# Minibinder mutations against a Vibrio PilZ domain-containing protein

The target is a PilZ domain-containing protein from Vibrio.

Target sequence: MGHSISTQTRQYYRLRYPKTERPRIKAWGQQFPVTEISEKGLRLLFSSEVKVGRGTEVEGVVILSSGESVEIKGEVLRLDGAELVIKLAEGPSLKHMTAEQIRIRKKYPGFFDSIKTKNESNRQAD

Starting binder: SRALEELLQAFRDLGYSPAIIARVARIYRRELRRYPNADEEEEESAEARVFNEEFWDAVLRVV

Modelled complex:
């Protein structure tokens, strides 16, 4: 019997953006491209002289391509390469994520093909 | 279920027809049957596993 939620993360509502569709987040008086977003997390490309570390509070606004603004609050977990990883206390709702998942997946179906094959890899008989 | 009702409300707010919303609900319930209630009896955990790549794939075929 599995240990439940730690092995059953909500990866389905994490959305990785194609490069041309990355929304911008306004934080620390600057703007950064968002590479990945979910209700509980966000990754942005960090290219600032300002030093940030684990535990740094983040308050900002993500501007979706619809024009809708999503207020976020959270804290920095780490820098992963060029991506700053942020845990969200406040982030997009399920409604926001549903709209974004449908919009992006409809516009860029090939971008997500590699993601969907992970389930088939787990069950493959090749 | 709470996640299902929130999901359906999201589709209503986005302007999808009741027929499409009914199909989305059917997809959700189909996926939910793959993850029967755990011994913790937390519907929320099973609902979290429903929102996977197969789910979004199926939803995209009807929207």
């Amino acid at each position: 019997m599995g240990h439940s939620i730690s092995t059953q993360t909500r990866q389905y509502y994490r959305l990785r953006y194609p490069k041309t569709e990355r929304p911008r987040i306004k934080a620390w008086g600057q703007q950064f491209p968002v590479t990945e977003i979910s209700e509980k997390g966000l990754r942005l490309l960090f290219s600032s002289e300002v030093k940030v570390g684990r535990g740094t509070e983040v308050e900002g606004v993500v501007i979706l391509s619809s024009g809708e603004s999503v207020e976020i609050k959270g804290e920095v977990l780490r820098l992963d390469g060029a991506e700053l990883v942020i845990k969200l206390a406040e982030g997009p709702s399920l409604k926001h994520m549903t709209a974004e998942q449908i919009r992006i997946r409809k516009k860029y179906p090939g971008f997500f093909d590699s993601i969907k094959t992970k389930n088939e890899s787990n069950r493959q008989a090749d | 279920s709470r996640a299902l009702e929130e999901l359906l409300q999201a589709f209503r707010d986005l302007g999808y027809s009741p027929a499409i919303i009914a199909r989305v609900a059917r997809i959700y319930r189909r996926e939910l049957r793959r993850y029967p209630n755990a011994d913790e009896e937390e519907e929320e955990s099973a609902e979290a596993r429903v929102f996977n790549e197969e789910f979004w794939d199926a939803v995209l075929r009807v929207v």

Every structure and binding outcome here comes from computation, not experiment.

## Candidate 1: E6P and A10L

Judged against the starting design, this candidate's predicted hold on the target is far looser. In the binder's first helix, E6 originally grazes target L94 and A10 rests on target K95. The mutant has no reliable pose. Proline may disrupt the helix, or leucine may crowd the interface.

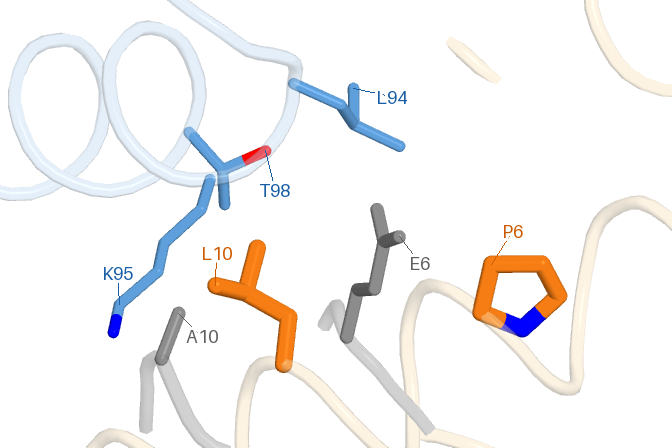
A10L and E6P near target L94, K95 and T98, with old side chains gray, new ones orange and target residues blue. These views use one predicted model apiece and draw its polar contacts as dashes; some don't hold up in repeat predictions, and the text doesn't count them.

## Candidate 2: D13K and L14I

Neither this candidate nor the starting design is predicted to bind better. Binder position 13, in helix 1, lies against target K95 with either charge, suggesting that charge matters little here. Binder I14 keeps leucine's contacts with target T98 and A99 and adds K95. Neither mutation is kept.

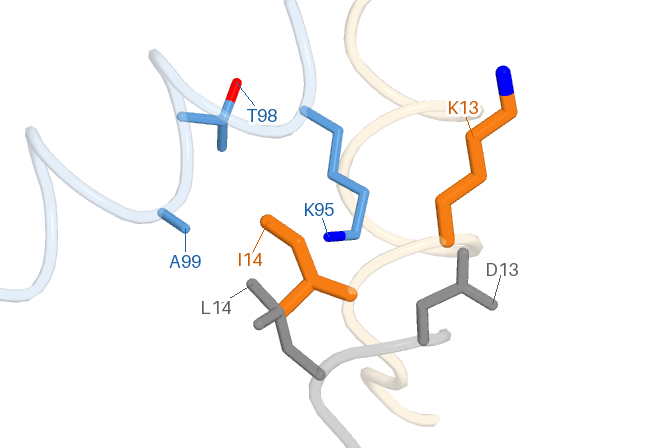
L14I and D13K beside target K95, T98 and A99.

## Candidate 3: E6R and D39E

The predicted outcome is a gain over the starting design. The pose shifts, and where binder E6 only brushed target L94, R6 packs against it and forms a salt bridge with target E39. The binder's own residue 39, in a loop, makes no lasting contact before or after. The new charge pair plausibly helps, although the mutations are not separated. This candidate becomes the current lead.

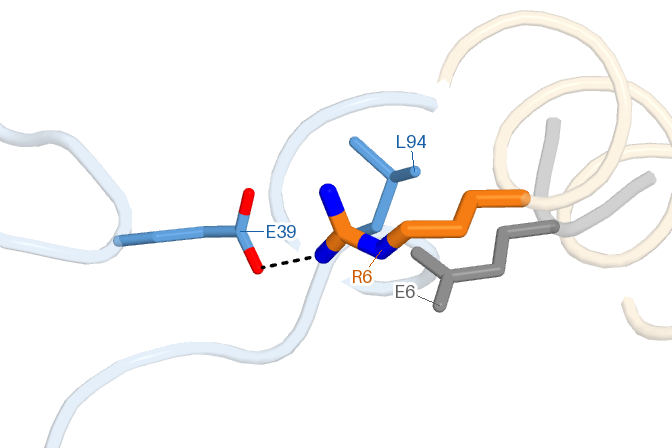
E6R with target E39 and L94.

## Candidate 4: R2E, E43P and L60A

These mutations leave a stronger predicted binder than the current lead. Binder positions 2 (helix 1) and 43 (loop) have no stable target contact in either form. In helix 3, L60 lies against target I102, R105 and K106, whereas alanine only skims the last two. Binder V59 now reaches target I102, while binder D57 loses its salt bridge to target K116 and approaches the like-charged D113. These contacts do not readily explain the gain. All three mutations carry forward.

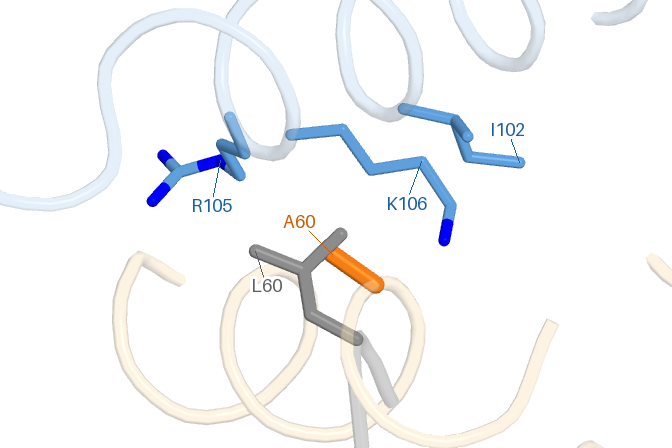
L60A beside target I102, R105 and K106.

## Candidate 5: A48D, E53K and E54A

Predicted binding gets much worse. In the current lead's third helix, A48 grazes target Y13, while E53 and E54 form salt bridges with target R105 and K116, respectively. The candidate has no dependable pose. Reversing one acid's charge and removing the other probably spoils the match to this basic patch, though A48D may contribute.

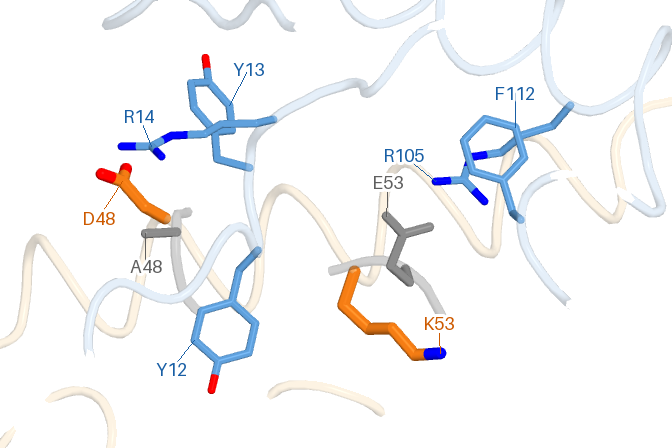
A48D and E53K laid onto the earlier pose, with target Y12, Y13, R14, R105 and F112.

## Candidate 6: A48L and N52W

Incorporating this helix 3 pair is expected to leave affinity about the same. Binder position 48 loses its faint contact with target Y13, while position 52, previously unengaged, sets tryptophan against that ring. In the shifted pose, binder W56 also meets Y13, binder L7 reaches target L94, and binder E44 pairs with target R14. Binder V59 leaves target I102. Added contacts need not mean added affinity, and the current lead stays.

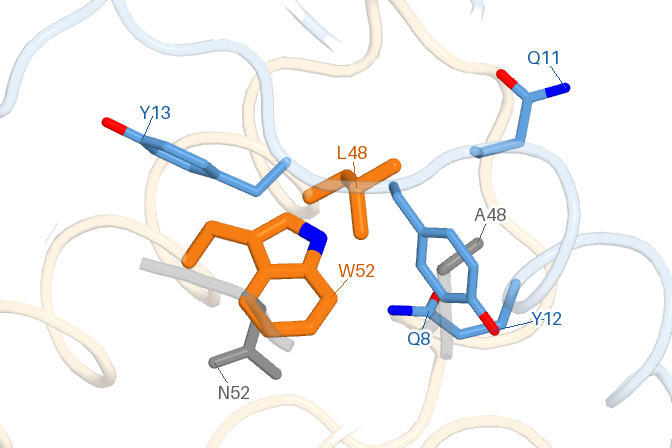
N52W and A48L near target Q8, Q11, Y12 and Y13.

## Candidate 7: E44A, E53I and V63A

Against the current lead, the modelled grip is far looser. Beforehand, binder loop residue E44 brushes target K40, and binder E53 pairs with target R105. The binder's terminal V63 rests on target I102 and makes a backbone hydrogen bond to K106. Afterwards, no pose is trustworthy. Losing the acid at 53 is a suspect again, but never in isolation.

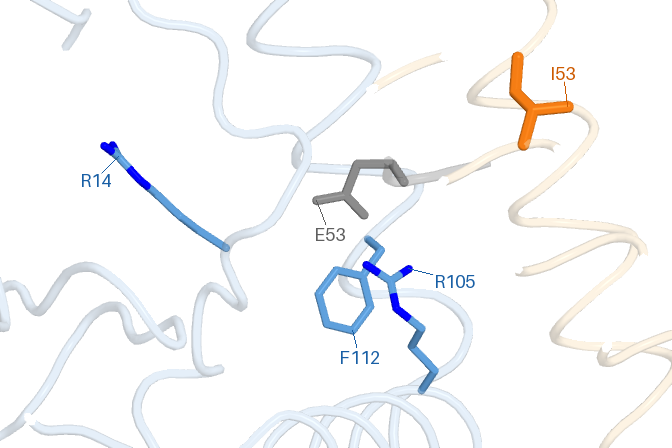
E53I laid onto the earlier pose, with target R14, R105 and F112.

## Candidate 8: R6Q and A48F

Of this candidate and the current lead, the better predicted binder is the candidate. Binder position 6 gives up target E39 and L94, and its neutral amide instead packs against and hydrogen bonds to target R10. Binder F48 covers target Q11 and Y13, where alanine hardly reached Y13.

The pose shifts and the binder's loop engages: A38 makes a backbone hydrogen bond to target Q11, and binder E39 bonds to target Y13 and the Q11 backbone. The aromatic ring may help seat this segment, but credit belongs to the pair. Both mutations carry forward.

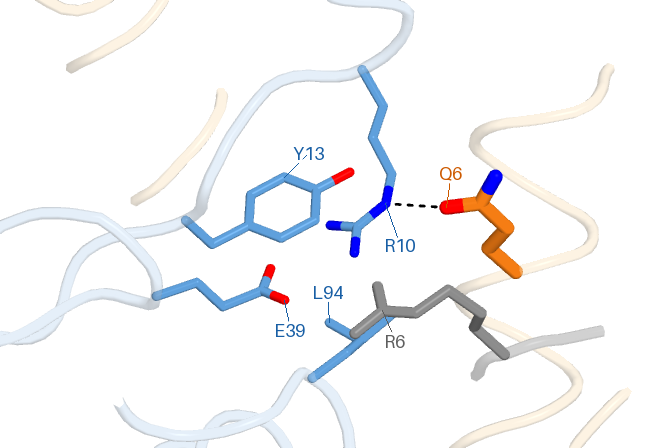
R6Q with target R10, Y13, E39 and L94.

## Candidate 9: Y16W and W56L

The predicted outcome is a large loss relative to the current lead. Binder loop position 16 touches target I102 with either ring. In helix 3, W56 spans target Y13, T98, Q101 and R105, but leucine reaches only the last two. Binder E39 and P43 also lose hydrogen bonds to target Q11, Y13 and R14, though binder V63 gains one to target K106. Tryptophan's breadth probably ties two target regions together, although Y16W may share the blame.

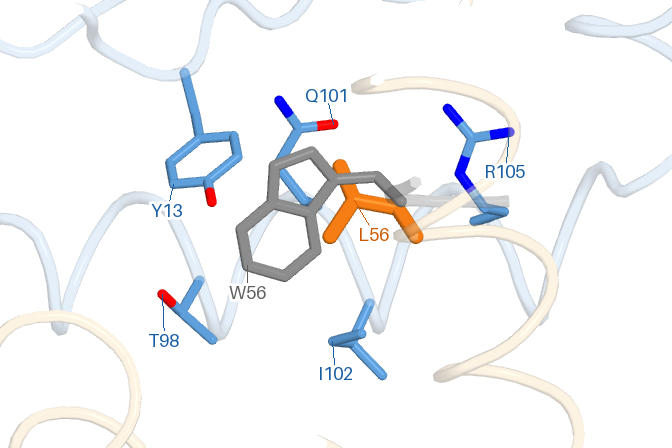
W56L among target Y13, T98, Q101, I102 and R105.

## Candidate 10: A38N, E42S and R61H

These mutations leave a much weaker predicted binder. In the binder's loop, position 38 loses its backbone bond to target Q11, and 42 loses a glancing contact there. In helix 3, histidine gives up R61's salt bridge with target D113, along with its proximity to the like-charged K116. The pose shifts, and binder E39 and P43 lose their hydrogen bonds. Broad disruption of the loop's contacts may be responsible.

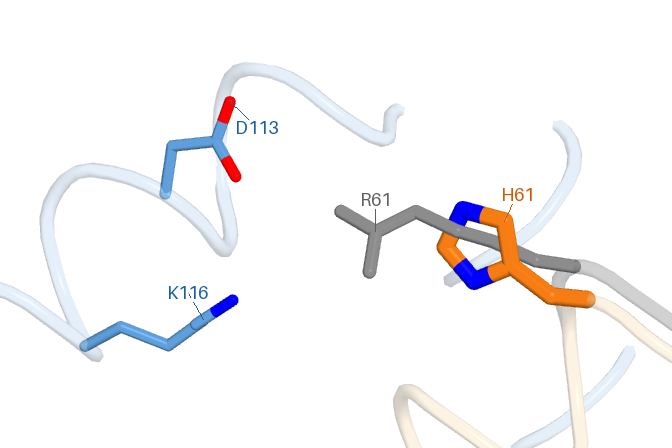
R61H beside target D113 and K116.

## Candidate 11: Y35F, E41D and E44L

Predicted binding stays about where it was. All three positions lie in the binder's loop. F35 still rests on target R123, and D41 retains the backbone bond to target Q11, which needs no particular side chain. L44 replaces a salt bridge to target R14 with packing, and binder E39 loses its bond to the target Q11 backbone. Neither the hydroxyl at 35 nor the charge at 44 appears essential. The current lead stays.

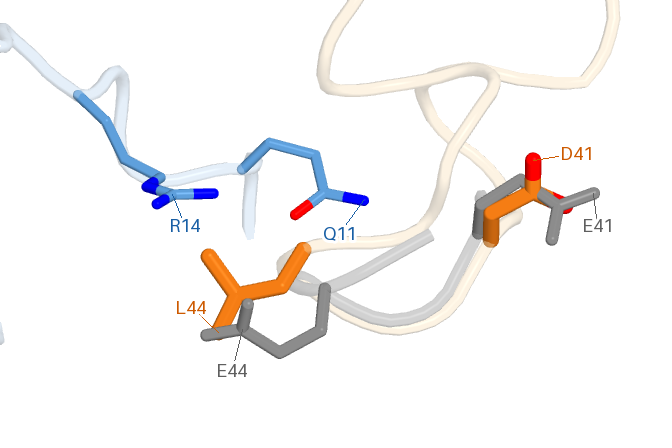
E41D and E44L with target Q11 and R14.

## Candidate 12: A10L and V50T

Incorporating this pair is predicted to reduce affinity. In helix 1, binder A10 touches target L94, and leucine adds K95 and T98. Although binder Q6 and L7 also reach L94, binder D13 loses target K95, and binder L14 loses target T98 and A99. The extra bulk may displace its neighbours. In helix 3, polar T50 keeps target R123 but loses valine's contact with N119.

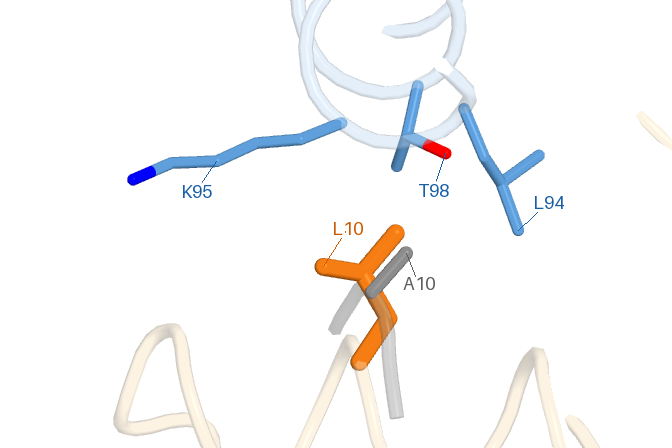
A10L against target L94, K95 and T98.

## Candidate 13: Q6N, A10Q and R49F

Compared with the current lead, the predicted hold is far looser. The shorter binder N6 leaves target R10 for L94. Binder Q10 spreads from target L94 onto K95 and T98, while F49 in helix 3 loses arginine's light contacts with target R14 and N119. As the pose shifts, binder D13 and L14 leave target K95, and binder A38 releases target Q11. Enlarging position 10 again accompanies a loss, suggesting limited room.

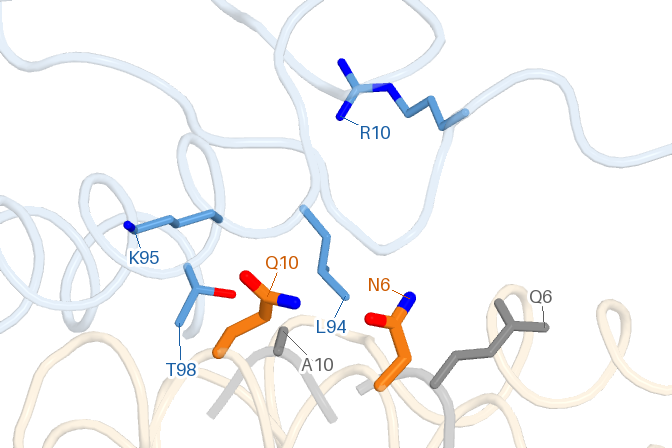
A10Q and Q6N near target R10, L94, K95 and T98.

## Candidate 14: F48A, V50A and E53D

Between this candidate and the current lead, the predictions favor the lead. Three helix 3 side chains shrink. Binder A48 loses target Y13 and only skims Q11, and A50 loses target N119 and R123. D53 keeps the target R105 salt bridge but trades packing on I115 and K116 for a hydrogen bond to N119. Binder E39 and F51 also release target Y13. Preserved charge seemingly cannot offset the lost packing.

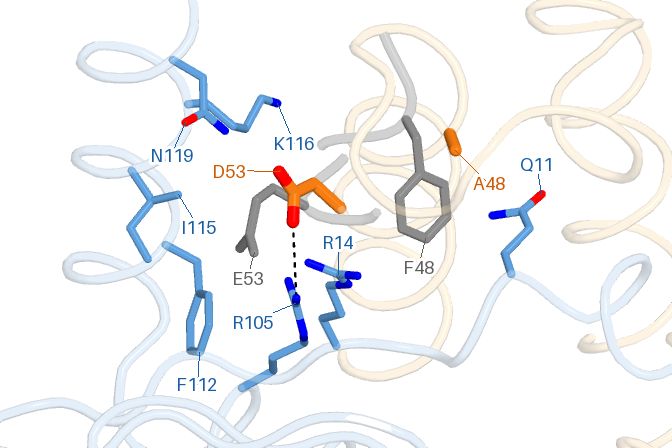
E53D and F48A with target Q11, R14, R105, I115, K116 and N119.

## Candidate 15: E42K and E47K

The computed outcome is a loss against the current lead. Binder loop position 42 stops brushing target Q11. In helix 3, position 47 exchanges a faint contact with target R123 for packing on Y12 and a salt bridge to target E39. The pose moves, bringing binder E53 to target Y13 but breaking hydrogen bonds from binder Q6 to target R10, and from binder A38 and E39 to target Q11. The new charge pair may draw the binder into a poorer position.

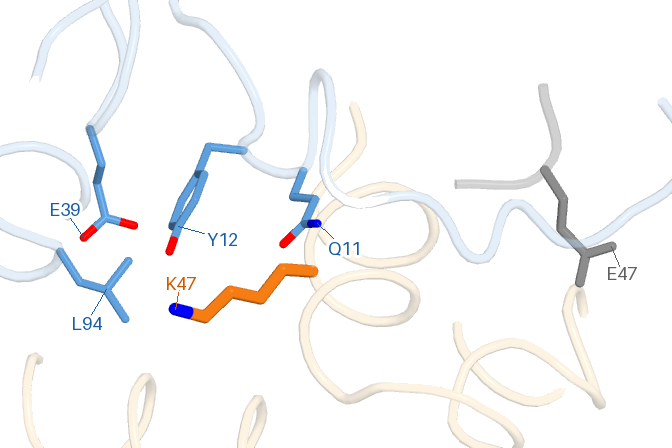
E47K with the old binder laid onto the new pose, near target Q11, Y12, E39 and L94.

## Candidate 16: Q6Y and E42S

This pair leaves a binder predicted to be about as good as the current lead. Binder Y6 packs on target R10 without glutamine's hydrogen bond, and S42 loses a light touch on target Q11. Binder F48 gains target Y12, while binder E39 loses its hydrogen bonds and R61 its salt bridge to target D113. Those polar contacts therefore look replaceable. The pair is not kept.

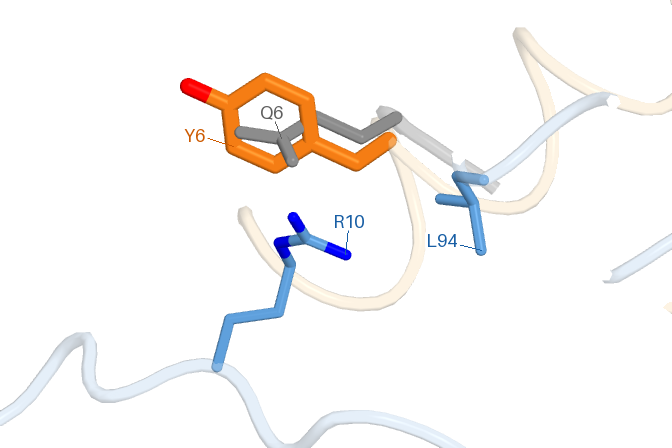
Q6Y with target R10 and L94.

## The final design

Candidate 8 is the best overall, with a confidently modelled interface and far stronger predicted binding than the start. It carries R2E, E6Q, D39E, E43P, A48F and L60A.

Final binder: SEALEQLLQAFRDLGYSPAIIARVARIYRRELRRYPNAEEEEPESAEFRVFNEEFWDAVARVV

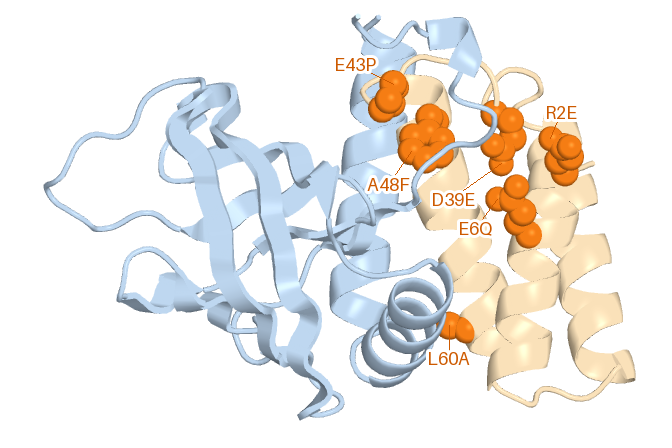
The final complex, with the target pale blue, the binder pale orange and side chains that differ from the start as orange spheres.

## What this target wants from a binder

Because mutations arrive in groups, these preferences are inferences. Along the target's helical surface, the predictions favor hydrophobic binder residues at 11, 14, 16 and 63, covering target T98, A99 and I102. They favor a small alanine at binder 10, a broad tryptophan at 56, and a glutamate at 53 that pairs with target R105 while reaching I115 and K116.

Near the target's N-terminus, they favor phenylalanine at binder 48 against target Q11 and Y13, glutamine or tyrosine at binder 6 against target R10, and a binder loop whose backbone bonds to target Q11 and R14. Valine at binder 50 adds packing on target N119 and R123.

The predictions disfavor binder designs that put proline in helix 1, enlarge position 10, remove the acid at 53, shrink 48, 50 and 53 together, shrink 56, or place lysines at both 42 and 47.